# A nanobody against an anti-sigma factor antagonist from Propionibacteriales

The target, an anti-sigma factor antagonist: MNELAEVEAADLDNVRVVRVSGEIDLSNAHDVLESIGEAVRSGATAIVVDLSGVTFLDSSGISMLFRLHERIGYSRQELRLVVPLASPIRRVLELTRISDVIPLHESLDG

The starting nanobody (VHH), numbered sequentially along the chain: EVQLLESGGGEVQPGGSLRLSCAASGFTYEVLIQSWYRQAPGKQREWVSTITKDGTIYYAESVKGRFTISRDNAKNTLYLQMSSLRAEDTAVYYCARNLKRKTGGRIKLSRVWGQGTLVTVKP

In silico complex, binder last:
């Protein structure tokens, strides 16, 4: 029973897109945060964290996203999240009101 | 492919001691955290202890002072020294590793579980 989370990054103009896939819970939330941090390019004006591949997210994952927002704010960069409407984690993110602090988008279009 | 194999389980009297081992074999990835879990009959798997990459150690409250986690990086082996064993410690014990592989800008985070070793503390 192997759980797999993956972090992958690419540049789109001045935007750094960091895609995360898999499951995020207490057992790996810290490691996911650090891996996203490794993938963030300090010269980018905006960071998009694409959560379209994330299939499970608990309170530890939510806390991780808030900590990520804090870290990116210290770098004077902008953070946006991509969470499709059909995503299994959409409901959890809406209930936490994370969109009050981090913009949520349905896709990378924008 | 990494495989974990626990050993050292068995029957023991209350108050007794056992040392569990978890040997890793197969393809090597960067090891992040290593943990012990246990599952008693009819219960959910519960966390027991963790050692982080930098050597910081954590224990569940129910085992503090009685269990000691350690590792031997040269032998690729994780240990759990159990002492002052109680009937409620009876369970199948599992080791787990969180692993990291970085290839071409892609970071893969995985968790591998062992098969388990049974510890029985006689009533």

All structures and binding effects described here came from computation rather than measurement.

1. The first candidate carried L32H in CDR1 and underperformed the starting design in silico. The binder's Leu32 had rested against Asp31 on the target's helix. With histidine there, the nanobody could not be placed reliably, so no new contacts could be read. The flat, polar ring may have fitted this spot less well than leucine.

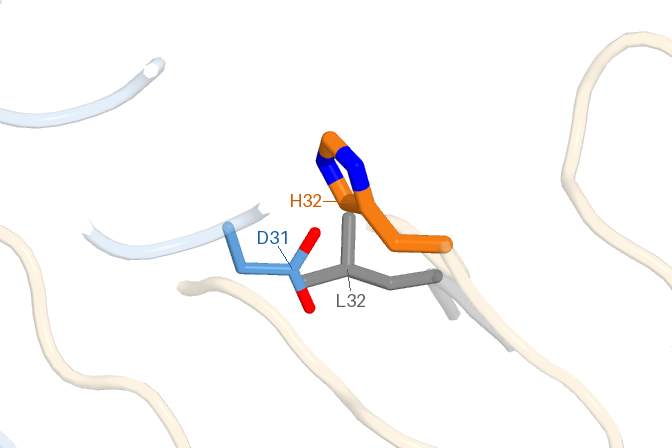
L32H beside target Asp31, with the old side chain in gray, the new one in orange and the target in blue. These views use one predicted model apiece and draw its polar contacts as dashes; some don't hold up in repeat predictions, and the text doesn't count them.

2. The CDR3 changes I107L, L109M and S110I were predicted to weaken binding. The binder's Ile107 and Leu109 had formed backbone hydrogen bonds with Val7 and Ala5 of a target strand while also packing against the target's helix; Ser110 had made only glancing contact. No dependable complex emerged. The fit between strand and helix may require a particular shape as well as hydrophobicity.

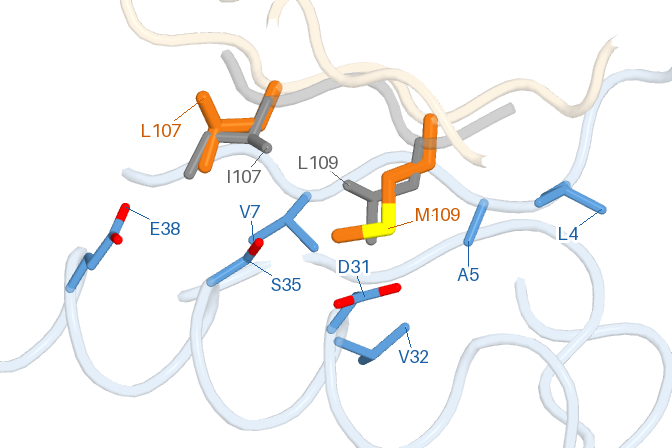
L109M and I107L near target Ala5, Val7, Asp31, Val32 and Ser35.

3. With L32P, I107M and R111K, predicted affinity decreased. The binder's Arg111 had made a salt bridge to target Glu3 and a hydrogen bond to target Ser27, while Leu32 and Ile107 had supplied packing. The new binding mode was uncertain. Proline's rigidity, methionine's flexibility or lysine's more limited hydrogen bonding could each have contributed.

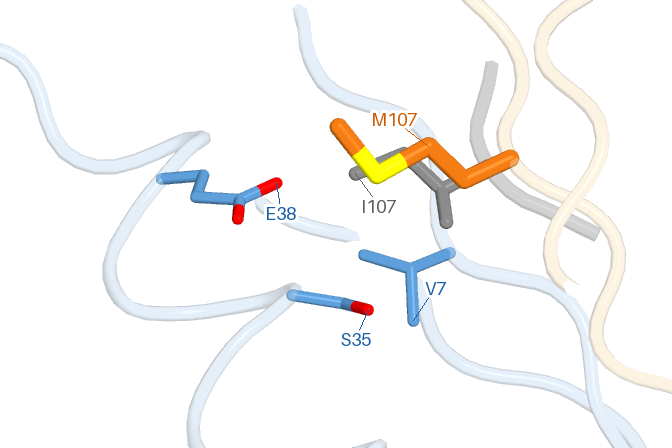
I107M with target Val7, Ser35 and Glu38.

4. A candidate combining K100F, L109V and R111Y underperformed the starting design in silico. It removed the positive charges that had paired with target Glu38 and Glu3, and shortened the side chain lying against target Ala5, Asp31 and Val32. Its own contacts were unresolved, but a poorer charge match to this acidic surface was a plausible cause.

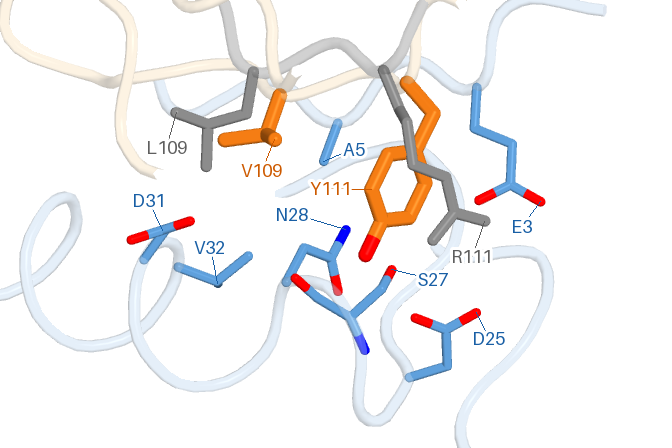
L109V and R111Y, laid onto the earlier design's pose, near target Glu3, Ala5, Ser27, Asp31 and Val32.

5. K100I alone was predicted to weaken binding. Lys100 in CDR3 had formed a salt bridge with Glu38 on the target's helix, which isoleucine cannot do. Although the candidate found no convincing orientation, this isolated change suggested that the positive charge was useful.

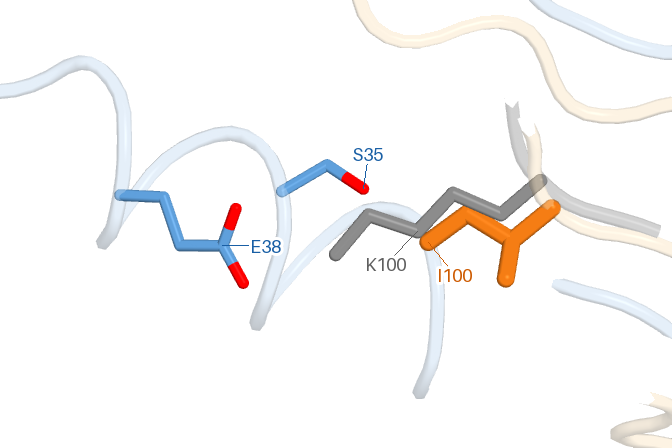
K100I beside target Ser35 and Glu38.

6. Predicted affinity decreased with Y29F, I33P and R106T. The binder's Tyr29 had lacked a steady partner and Ile33 had only grazed target Ser27, whereas Arg106 had formed salt bridges with target Glu6 and Glu8. With no reliable complex to inspect, both the lost charge and a proline distorting CDR1 remained possible explanations.

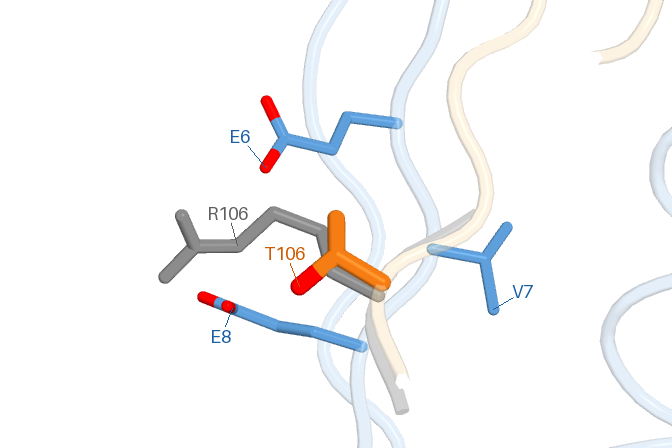
R106T with target Glu6, Val7 and Glu8.

7. The single change I33Q outperformed the starting design in silico. Where isoleucine had hardly reached the target, the binder's Gln33 formed a hydrogen bond to the backbone of Ser27 in a target loop. An amide probably suited this exposed backbone better than a hydrocarbon did. The binder's Tyr29 also gained packing against target Met1. This became the best design so far.

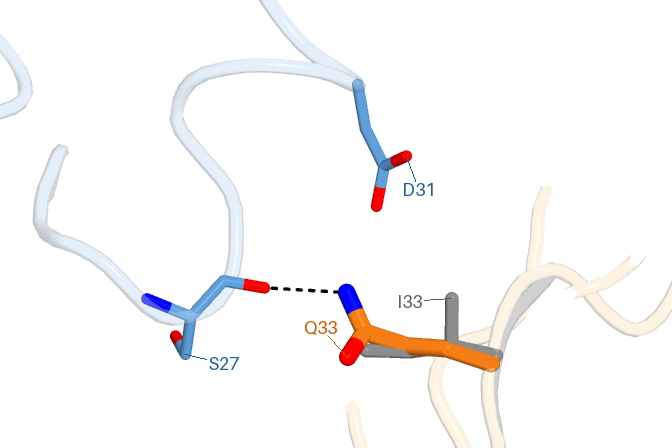
I33Q beside target Ser27 and Asp31.

8. Q33P, made on that new design, was predicted to weaken binding greatly. Proline has no donor to replace glutamine's hydrogen bond to target Ser27, and its ring restricts the backbone. Either effect could have mattered, since the candidate had no well-defined position on the target.

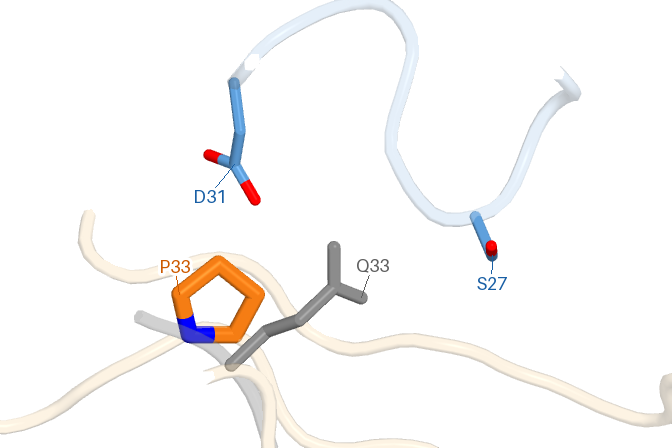
Q33P beside target Ser27 and Asp31.

9. Together, L32K, K100Y and R106N sharply decreased predicted affinity. They replaced the leucine lying on target Asp31 and removed the charged partners of target Glu38, Glu6 and Glu8. The new contacts could not be established, but adding a lysine at binder position 32 evidently did not make up for the losses.

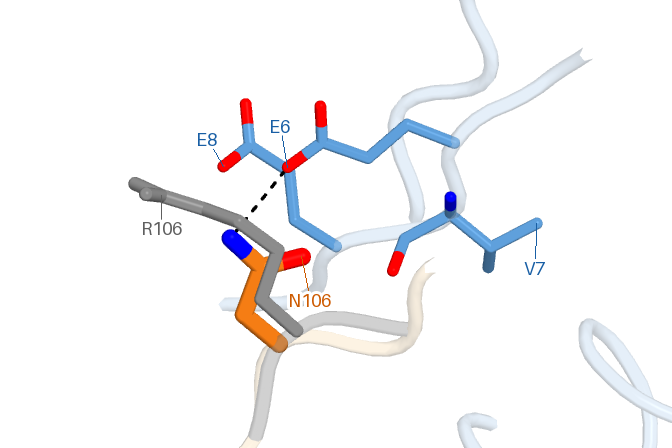
R106N with target Glu6, Val7 and Glu8.

10. The candidate bearing N98D, I107T and S110D underperformed the best design so far by a wide margin in silico. The binder's Asn98 had hydrogen-bonded to the backbone of target Ser27, Ile107 had packed between strand and helix, and Ser110 had lain against target Met1 and Glu3. No trustworthy arrangement was found. The acidic target may have repelled the new aspartates, and threonine offered less nonpolar surface.

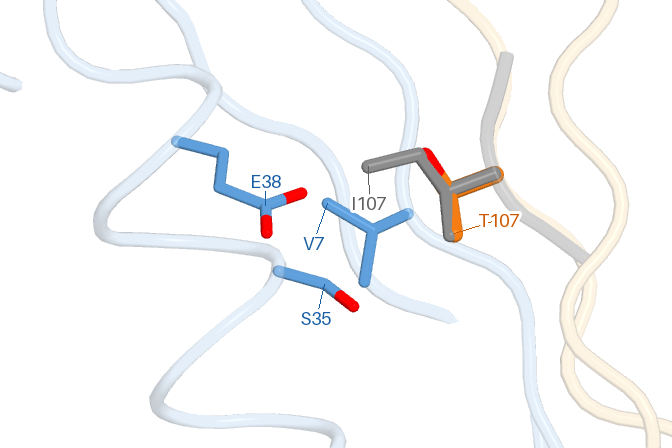
I107T with target Val7, Ser35 and Glu38.

11. G105L, K108R and S110Y in CDR3 were predicted to strengthen binding. Gly105 had only brushed the target strand, but Leu105 packed against target Ala9 and formed a backbone hydrogen bond with it. The binder's Arg108 kept lysine's packing and added a salt bridge to target Glu6, while Tyr110 covered target Asn2 as well as Met1 and Glu3. Fuller engagement of the strand probably explained the gain, though no single change could be credited. All three were carried forward with Gln33.

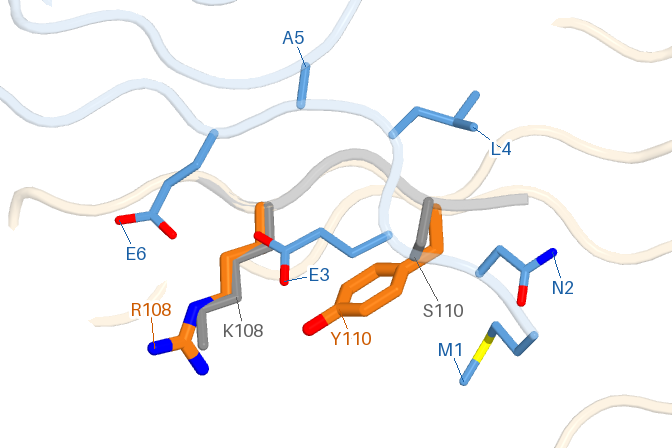
S110Y and K108R along target residues Met1 to Glu6.

12. With Y29K, T52A and Y110R, predicted affinity decreased. Binder position 29 lost its contact with target Met1, and Arg110 touched only target Glu3, where tyrosine had also covered Met1 and Asn2. Position 52 in CDR2 had no steady contact before or after. Covering the target's N-terminus seemed to matter more here than adding positive charge.

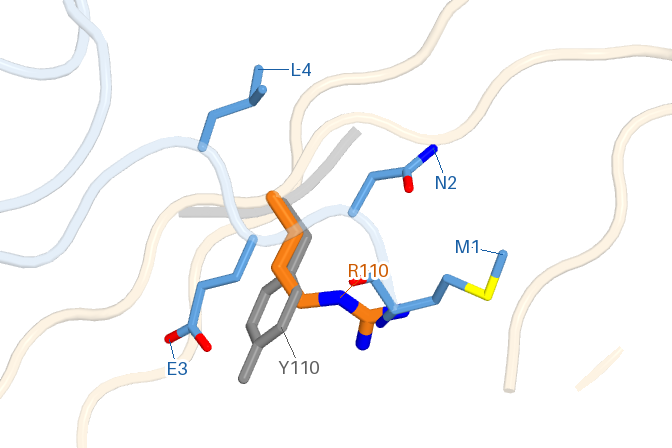
Y110R with target Met1, Asn2, Glu3 and Leu4.

13. L105S, R106F and I107E were predicted to weaken binding substantially. The backbone hydrogen bonds survived, and the binder's Phe106 still lay on target Glu6 and Glu8, but without salt bridges. Glu107 gained a hydrogen bond to target Ser35 while bringing a negative charge close to target Glu38, which lost its salt bridge with the binder's Lys102. Strand pairing apparently could not compensate for mismatched charges.

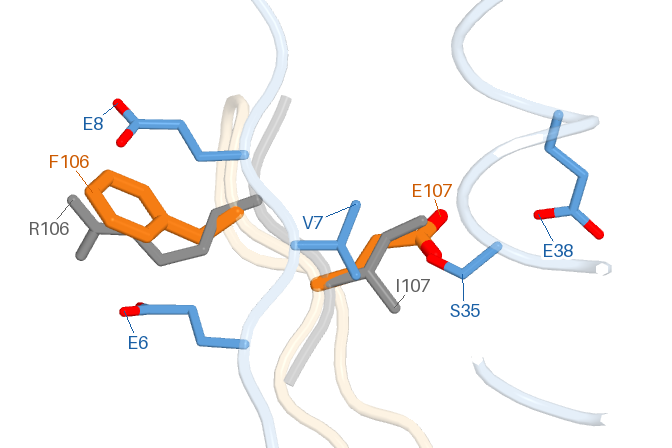
I107E and R106F near target Glu6, Glu8, Ser35 and Glu38.

14. A large decrease in predicted affinity followed T52G, R106Y and L109E. The binder's Leu109 had nestled against target Ala5, Asp31 and Val32, a partly nonpolar, partly acidic site likely to disfavor glutamate. Tyrosine also could not reproduce the salt bridges of Arg106, whereas Thr52 had no steady contact to lose. The new complex was too uncertain to confirm these explanations.

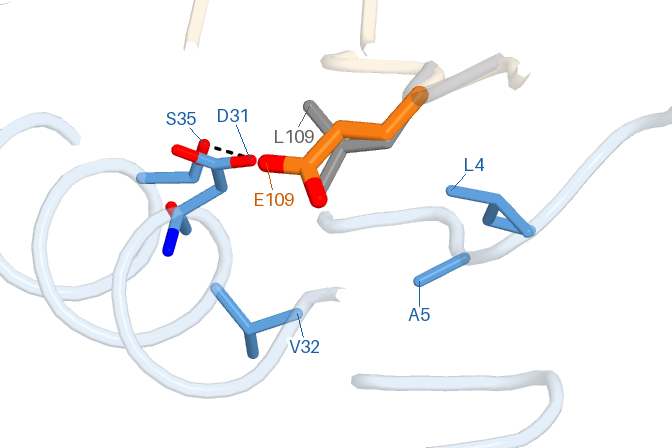
L109E among target Leu4, Ala5, Asp31, Val32 and Ser35.

15. The combination of L105G, R106T and Y110S underperformed in silico. The binder's Gly105 lost the backbone bond to target Ala9, suggesting that a flexible residue held this end of the pairing poorly. Thr106 hydrogen-bonded to target Glu8 but formed no salt bridges, and Ser110 reached only target Met1. The binder's Ile107 also lost its packing against target Glu38.

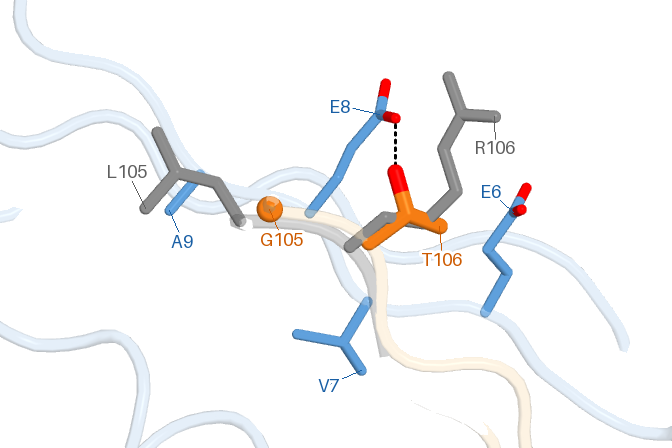
R106T and L105G along target Glu6, Val7, Glu8 and Ala9.

16. Y29F, L105I and Y110S decreased predicted affinity. The binder's Phe29 still touched target Met1, and Ile105 kept the backbone bond to target Ala9 while its packing shifted to target Glu8. Ser110 gave up target Asn2 and Glu3. Removal of the tyrosine at 110 was the most visible loss, although the other changes could have contributed.

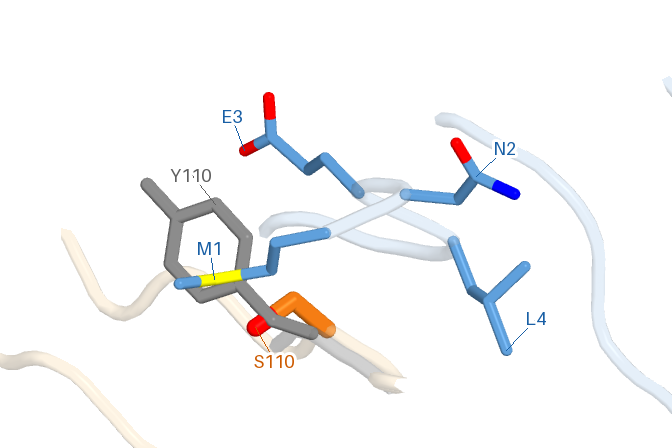
Y110S with target Met1, Asn2, Glu3 and Leu4.

17. On its own, N98T was predicted to weaken binding greatly. In the best design so far, Asn98 near the start of CDR3 had hydrogen-bonded to both target Asp31 and the backbone of target Ser27. Threonine kept neither bond and scarcely met Asp31. Its shorter, branched side chain, though polar, probably could not span the two partners as the amide had.

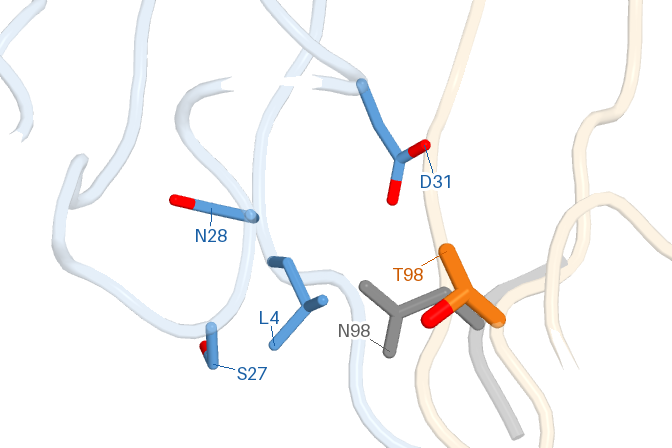
N98T near target Leu4, Ser27, Asn28 and Asp31.

18. Predicted affinity increased with Y29F, Q34M and T52Y. Tyr52 in CDR2 packed against His30 on the target's helix, where threonine had made no steady contact. The binder's Phe29 retained the contact with target Met1, and position 34 had no steady target partner in either form. The added aromatic packing was a plausible contributor, but was not tested alone. This candidate became the best design so far.

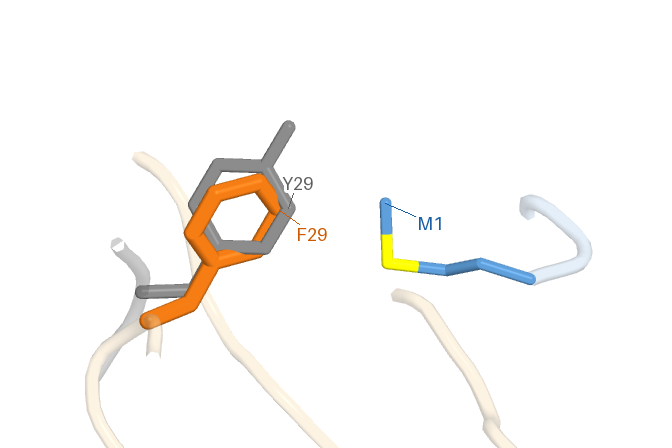
Y29F beside target Met1.

19. A candidate with Y52T, T56D and R106T underperformed that design in silico. The binder's Thr106 touched target Glu6 but lost the salt bridges to Glu6 and Glu8, and Gln33 lost a hydrogen bond it had by then formed with target Asp31. Thr52 still contacted target His30, so that contact did not require tyrosine, and Asp56 had no steady partner. The lost polar interactions offered the likeliest explanation.

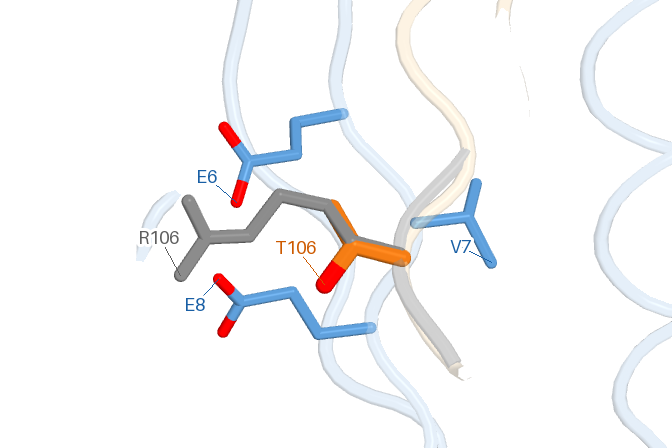
R106T beside target Glu6, Val7 and Glu8.

The best design overall was candidate 18, which carried Y29F, I33Q, Q34M, T52Y, G105L, K108R and S110Y. It far outperformed the starting nanobody in silico, and its interface was predicted with moderate confidence.

Its sequence: EVQLLESGGGEVQPGGSLRLSCAASGFTFEVLQMSWYRQAPGKQREWVSTIYKDGTIYYAESVKGRFTISRDNAKNTLYLQMSSLRAEDTAVYYCARNLKRKTGLRIRLYRVWGQGTLVTVKP

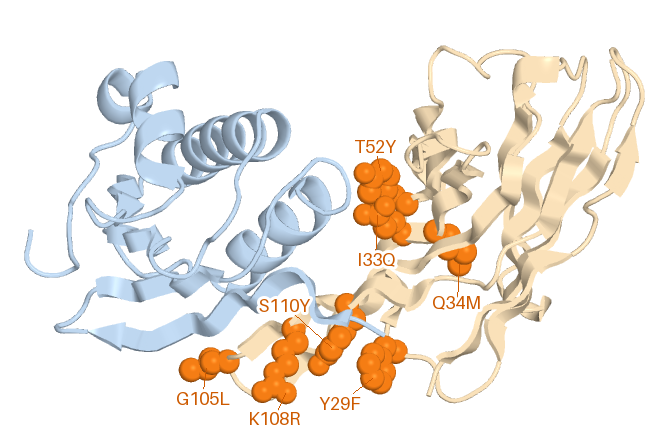
The final complex, with the target in pale blue, the binder in pale orange and the side chains that differ from the start as orange spheres.

Against this target, the predictions favored a CDR3 that paired with the N-terminal strand, using the backbone of binder positions 105, 107, 109 and 111. They favored hydrophobic side chains along that pairing: leucine at 105 against target Ala9, and isoleucine at 107 and leucine at 109 toward the target's helix. Basic residues were preferred where they reached a carboxylate, with Arg106 and Arg108 meeting the target strand's Glu6, Arg106 also meeting its Glu8, and Lys100 and Lys102 meeting target Glu38.

Around target Ser27 and Asp31, the predictions favored the binder's amides Gln33 and Asn98, with Leu32 packed alongside. These three residues and Lys100 had the firmest support, because each was tested by a single change. Aromatic residues were favored at the margins, with Phe29 and Tyr110 over the target's N-terminus and Tyr52 on target His30, although that evidence came from combined changes.

The predictions disfavored candidates with acidic residues at binder positions 98, 107, 109 or 110, proline at 32 or 33, or a replacement for Arg106 or Tyr110. Even exchanges within a chemical class, such as threonine for Asn98, lowered predicted affinity, which suggested that a side chain needed suitable reach and shape as well as suitable chemistry.